Design review of a minibinder for an MmoB/DmpM family protein from Nevskiaceae

Target sequence: MSDVTSAIWKESHKVTAKLINGADAEAIAAVMSAAHPDLVVKDFGSYLALERERELIFRLADIAEELGHKFEVPDFLTVLASYTGQVDVQDDTVSITEFAA

Starting binder: SKEERIRKFKELFLQIAKDDVKDIREEYGDDVEIIQTPPYFSVKFDSEKNRYEVSGKQTIYWRHGGRIGANIVLMLAYIPN

The predicted pose of the binder on its target:
Amino acid sequence: MSDVTSAIWKESHKVTAKLINGADAEAIAAVMSAAHPDLVVKDFGSYLALERERELIFRLADIAEELGHKFEVPDFLTVLASYTGQVDVQDDTVSITEFAA
Amino acid sequence: SKEERIRKFKELFLQIAKDDVKDIREEYGDDVEIIQTPPYFSVKFDSEKNRYEVSGKQTIYWRHGGRIGANIVLMLAYIPN
């Protein structure tokens, strides 16, 4: 029988974002999936959950290109509903990174 | 109506917070320690843009072994007047 304590104690570096579902969330998920093969996207109907190890970096210009119209920080913040990690907001990016150990 | 949209906003907020707790327990096991702040909601009228700004915030702190972290639920919506 495996050591339950050893198996459970594994550190998680997972960073998550939950996005209010709609056209914006779909475009964000498409851009992020294309950029990061390791990204996990889960659809819960009312929202999407994006999961990745260590960081999620949202490049707003890429999302705007996918949407075919402007998409800026205030627009992104109406879509982001929850997250795990530390958020850094710049003019053209929003980054969510893991907490320091 | 404005009141109905605020109610639906709060319902979705609380559902996402509940799902965040569930996700933490799935990730770290049922022995994870979780402490939630009370949810805070705000409705503010922006007269310049003639719209309501509706927001909600809740922090879900967790501790597993020697590690601590948090999930932040932070929602924002605009409701036209």

All structures and binding outcomes here are computer predictions, not measurements.

1. The binder takes glutamate in place of Gln15 and histidine in place of Ile72. Gln15, in helix 1, has no lasting target contact; Ile72, in strand 4, pairs backbones with target Tyr83 and rests against it. The predicted verdict is an improved binder, and this becomes the running best. Glu15 hydrogen-bonds to target Ser46, while His72 keeps the isoleucine's contacts. The added bond may help, but neither edit is tested alone.

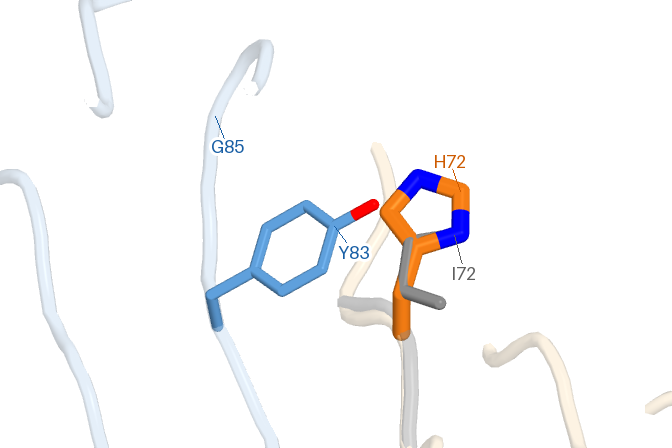
Histidine in place of Ile72 near target Tyr83 and Gly85, with the old side chain gray, the new one orange and target residues blue. In every panel, a dashed line is a polar contact in that particular model; only those that persist from model to model count as bonds in the text.

2. Asparagine goes in place of Leu74, which pairs backbones with target Ala81 and leans on target Tyr83. Relative to the running best, predicted binding is about unchanged, so leucine stays. Asn74 keeps the pairing but leaves Tyr83, suggesting that this hydrophobic contact is dispensable.

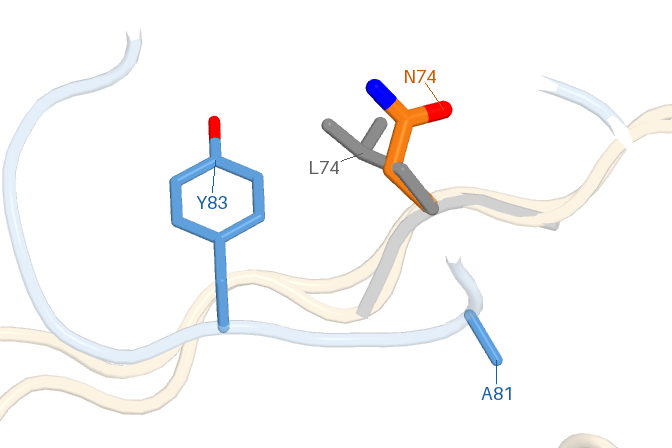
Asparagine in place of Leu74, with target Ala81 and Tyr83.

3. The edit is phenylalanine in place of His72, the partner of target Tyr83. The model indicates a probable improvement, and the edit is carried forward. Phe72 retains the histidine's contacts and also reaches target Phe99, so its larger, nonpolar ring plausibly covers this aromatic patch better.

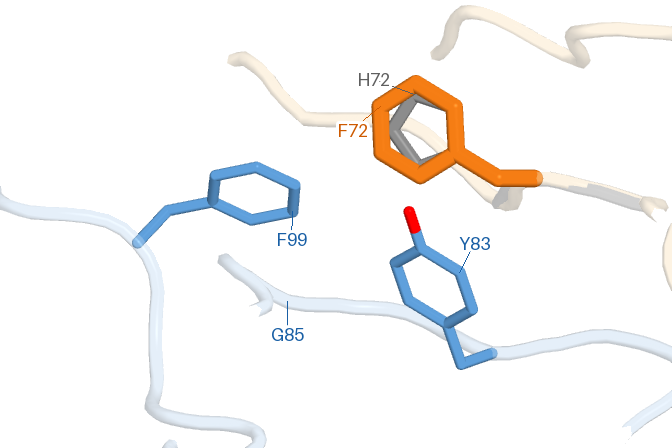
Phenylalanine in place of His72, with target Tyr83, Gly85 and Phe99.

4. Strand 4 takes isoleucine in place of both Phe72 and Val73, and tyrosine in place of Ala77. Phe72 touches target Tyr83 and Phe99, Val73 touches target Ser82, and Ala77 has no regular partner. The computed result is a loss relative to the running best. Ile73 stays on Ser82 and Tyr77 finds nothing, while Ile72 loses Phe99 and binder Leu74 leaves Tyr83. Thinner coverage of the aromatic patch is a likely contributor.

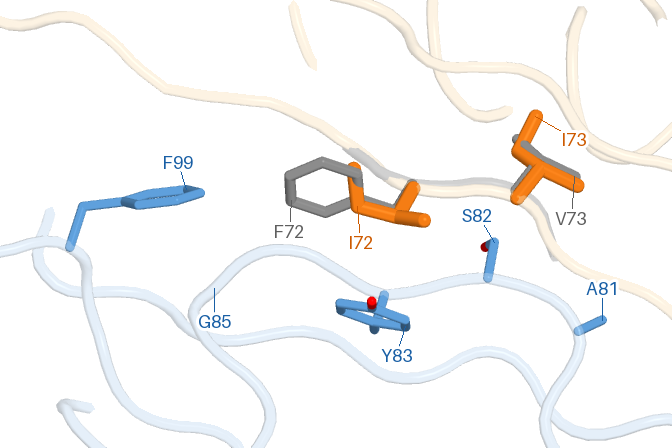
Isoleucine in place of Phe72 and Val73, with target Ala81, Ser82, Tyr83, Gly85 and Phe99.

5. The edits are proline in place of Ile68, histidine in place of Phe72 and aspartate in place of Leu74. Ile68 holds no target contact; Phe72 meets target Tyr83 and Phe99, and Leu74 target Ala81 and Tyr83. Against the running best, the predicted advantage goes to the variant, and all three edits are kept.

Pro68 stays clear of the target, and Asp74 keeps only the backbone pairing. His72 trades Phe99 for a hydrogen bond to the target's Gly85 backbone. Binder Ala70 also pairs with Gly85, while binder Arg67 loses its bond to target Ser12. Longer strand pairing may explain the gain, but histidine alone trails phenylalanine in trial 3, so the combination seems to matter.

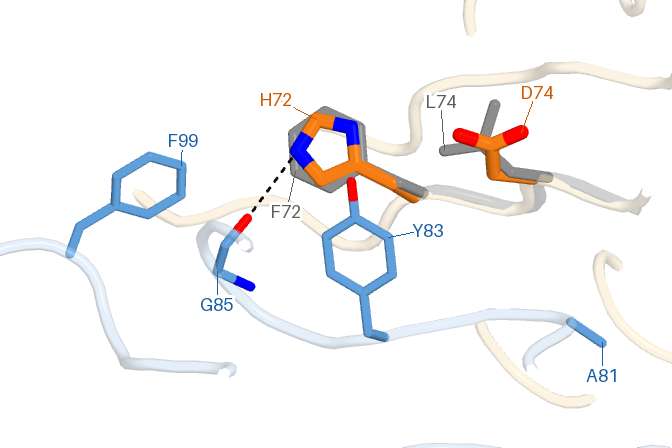
Histidine in place of Phe72 and aspartate in place of Leu74, with target Ala81, Tyr83, Gly85 and Phe99.

6. The binder takes arginine in place of Leu12, lysine in place of Glu15 and glutamate in place of Asp74, whose target partners are Ile20, Ser46 and Ala81, respectively. The predicted verdict is a severely impaired binder. Arg12 still touches Ile20 and bonds to the Ser46 backbone, Lys15 loses Ser46, and Glu74 keeps the pairing. A charge beside hydrophobic Ile20 and the lost Glu15 bond are both possible costs.

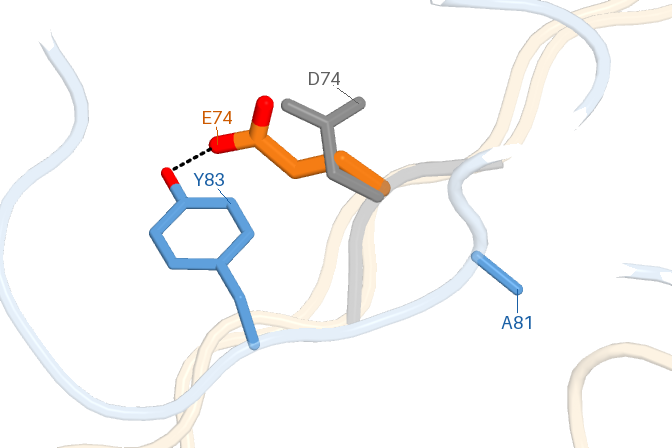
Glutamate in place of Asp74, with target Ala81 and Tyr83.

7. Alanine goes in place of Leu12, asparagine in place of Asp74 and tryptophan in place of Tyr78; the originals meet target Ile20, Ala81 and Thr78, respectively. Predicted binding deteriorates sharply. Asn74 and Trp78 keep their partners, but Ala12 falls short of Ile20. Binder His72 and Leu76 also lose target Gly85 and Thr78. Reduced hydrophobic contact may be responsible, though no edit is isolated.

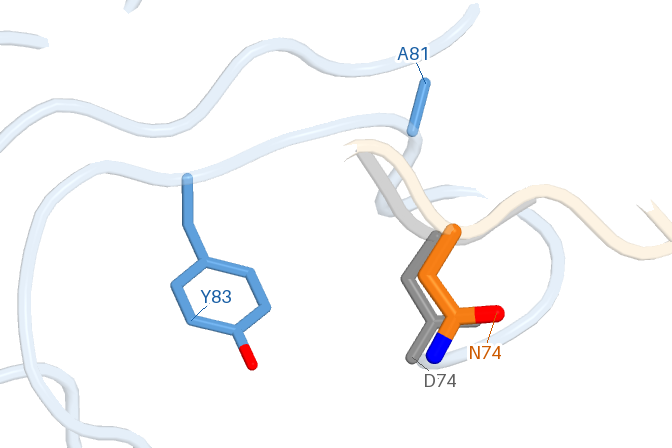
Asparagine in place of Asp74, with target Ala81 and Tyr83.

8. The edit is glutamate in place of Ala77, a strand 4 residue without a steady target partner. The model calls it a probable wash, and alanine stays. Glu77 makes no contact either, which likely explains why the charge is tolerated.

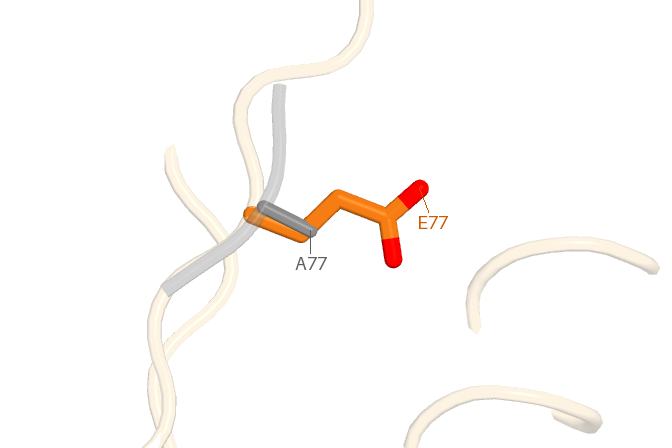
Glutamate in place of Ala77, with no target residue near enough to draw.

9. Aspartate goes in place of Leu76 and isoleucine in place of Tyr78; both originals lie against Thr78 in a target helix. The computed result is a loss relative to the running best. Asp76 only grazes the threonine, Ile78 leaves it, and binder His72 loses its bond to target Gly85. This end of the strand appears to need bulky, largely nonpolar side chains.

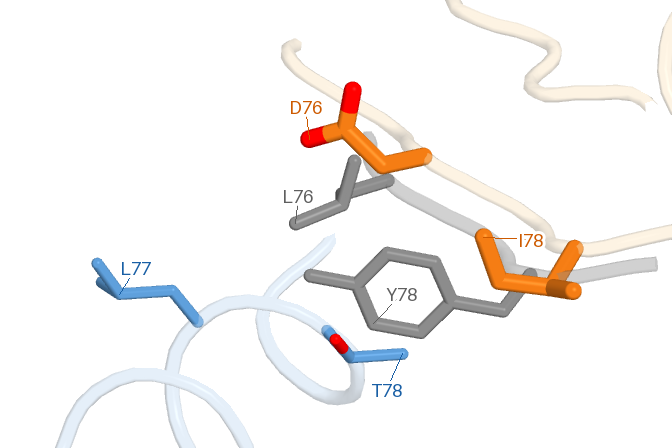
Aspartate in place of Leu76 and isoleucine in place of Tyr78, with target Leu77 and Thr78.

10. Helix 1 takes phenylalanine in place of Glu27 and glutamate in place of Tyr28. Both originals touch target Ser12; Glu27 also hydrogen-bonds to it and forms a salt bridge with target Lys14. The prediction is a tie, so the running best stands. Phe27 lies against target Lys14 and Glu51, Glu28 just brushes Ser12, and binder Arg67 regains its Ser12 bond. The new contacts may offset the lost ones.

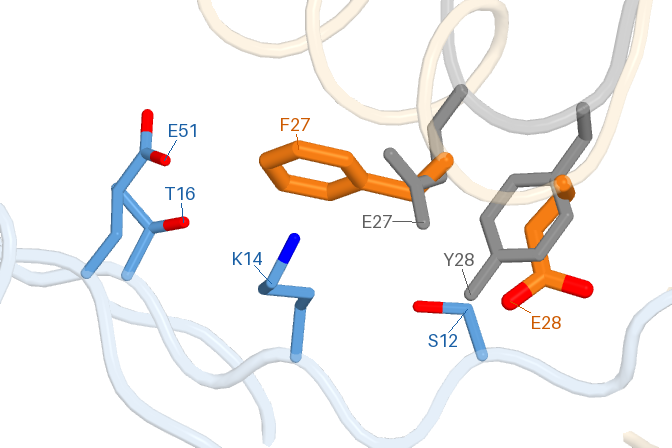
Phenylalanine in place of Glu27 and glutamate in place of Tyr28, with target Ser12, Lys14, Thr16 and Glu51.

11. The edits are threonine in place of Asp19, isoleucine in place of His72 and leucine in place of Val73. Asp19 touches and hydrogen-bonds to target Tyr47, His72 binds target Tyr83 and Gly85, and Val73 meets target Ser82. The predicted verdict is an impaired binder. Thr19 keeps the Tyr47 bond and Leu73 stays on Ser82, but the bonds to target Gly85 and Ser46 vanish, a plausible cost. Isoleucine's side chain cannot hydrogen-bond as histidine's can.

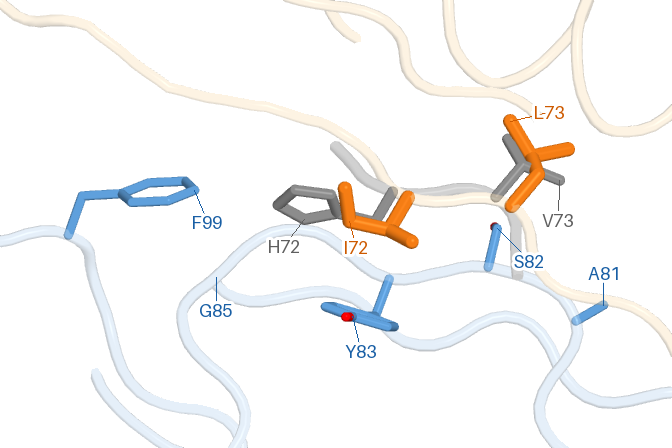
Isoleucine in place of His72 and leucine in place of Val73, with target Ala81, Ser82, Tyr83, Gly85 and Phe99.

12. Serine goes in place of Asp19, which binds target Tyr47, and methionine in place of Glu27, which binds target Ser12 and Lys14. Predicted binding deteriorates. Ser19 hydrogen-bonds to target Lys18 and Tyr47, while Met27 merely touches Ser12. Trial 10 tolerates losing the Lys14 salt bridge, so the accompanying loss of bonds to target Ser46 and Gly85 may matter more.

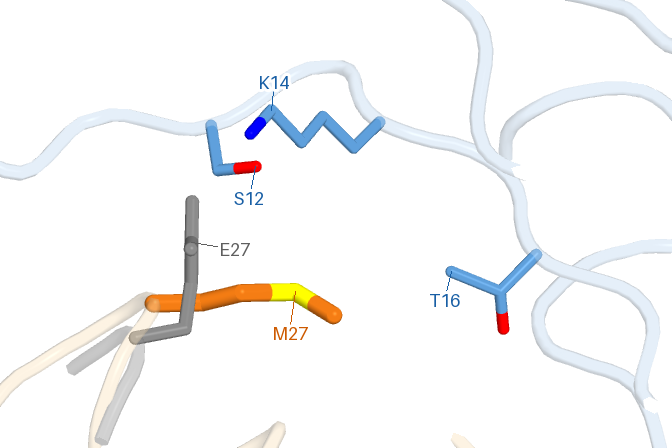
Methionine in place of Glu27, with target Ser12, Lys14 and Thr16.

13. Helix 1 takes arginine in place of Glu15, proline in place of Asp23 and histidine in place of Tyr28. The originals, in order, hydrogen-bond to target Ser46, form a salt bridge with target Lys18 and touch target Ser12. The model indicates a probable impairment, and a large one. Arg15 keeps Ser46 and His28 shifts to target Trp9, but Pro23 loses Lys18 and binder Glu27 disengages. Proline lacks the backbone hydrogen a helix needs and may distort this one.

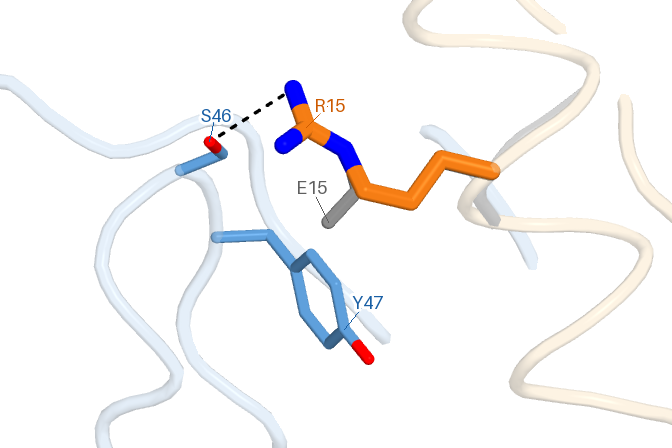
Arginine in place of Glu15, with target Ser46 and Tyr47.

14. Glutamate goes in place of Asp20, which binds target Lys18 and Ser82, and leucine in place of Met75, which rests on target Ala81. The computed result is a heavy loss relative to the running best. Both replacements keep their partners, and Leu75 reaches target Ile20. However, binder Leu12 leaves Ile20 and binder Ala70 unpairs from target Gly85. The longer acid or the branched leucine may shift a snug fit, though the contacts hardly explain so large a drop.

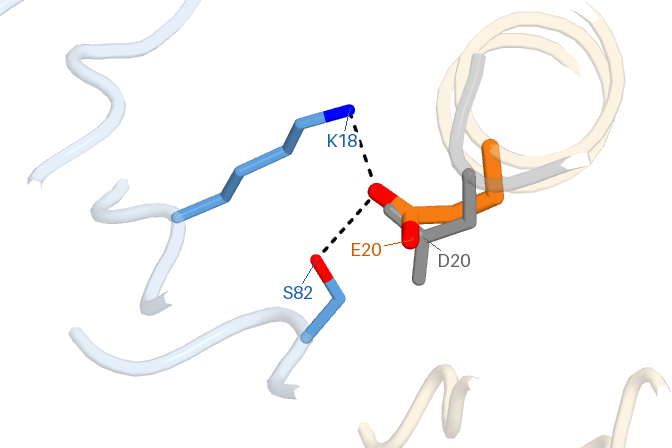
Glutamate in place of Asp20, with target Lys18 and Ser82.

15. The edits are glutamate in place of Arg63 and asparagine in place of His64, both in strand 3, plus isoleucine in place of Val73. Arg63 has no stable partner, His64 touches target Trp9, and Val73 touches target Ser82. Predicted binding is tied, and the running best stays. Glu63 remains free, Ile73 keeps Ser82, and Asn64 adds a bond to the target's Lys10 backbone, perhaps balancing the loss of the bonds to target Gly85.

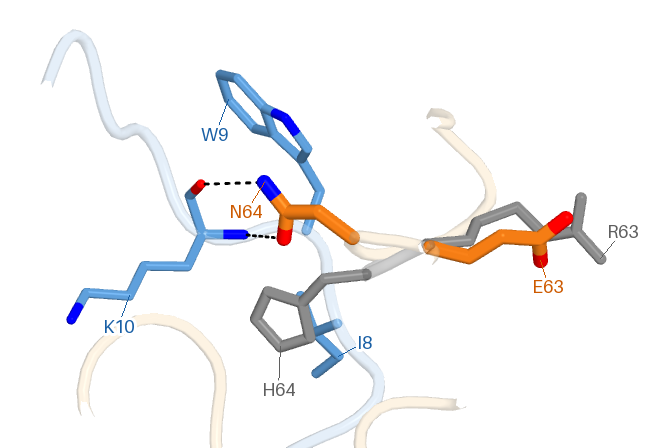
Asparagine in place of His64 and glutamate in place of Arg63, with target Ile8, Trp9 and Lys10.

16. The binder takes valine in place of Ile16, asparagine in place of Arg67 and tyrosine in place of His72. Ile16 touches target Tyr47, Arg67 forms salt bridges with target Glu11 and Glu98, and His72 binds target Tyr83 and Gly85. The predicted verdict is an impaired binder. Val16 adds target Ala81 and Tyr72 reaches target Phe99, but the salt bridges disappear, along with the bonds to target Gly85 and Ser46. These polar losses probably outweigh the added packing.

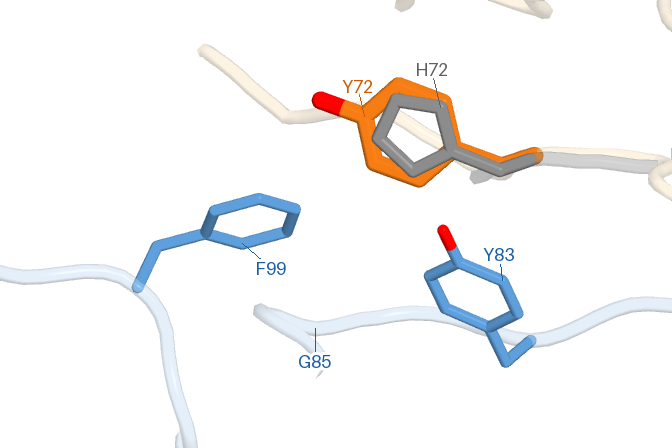
Tyrosine in place of His72, with target Tyr83, Gly85 and Phe99.

The overall best comes from trial 5 and differs from the start at Glu15, Pro68, His72 and Asp74. It is predicted to bind far better, with a confidently modelled interface.

Final binder: SKEERIRKFKELFLEIAKDDVKDIREEYGDDVEIIQTPPYFSVKFDSEKNRYEVSGKQTIYWRHGGRPGANHVDMLAYIPN

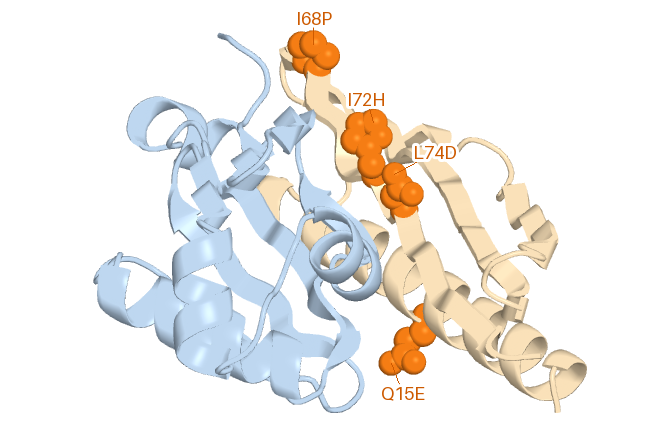
The final complex, with the target pale blue, the binder pale orange and side chains that differ from the start as orange spheres.

The predictions favor a binder strand that pairs through positions 70, 72 and 74 with target Gly85, Tyr83 and Ala81. Position 72 suits a ring: phenylalanine reaching target Phe99, or histidine bonding to Gly85 when accompanied by Pro68 and Asp74. Position 74 can be polar, and 77 tolerates a charge. Nonpolar bulk seems preferred at binder 76 and 78 against target Thr78, and at binder 12 against target Ile20.

The favored helix offers Glu15 to target Ser46, Ile16 and Asp19 to target Tyr47, and short acids at 20 and 23 to target Lys18, while binder Arg67 meets target Glu11 and Glu98. The predictions argue against proline within the helix, alanine or arginine at 12, and glutamate at 20 combined with leucine at 75, though each of these warnings rests on edits made together.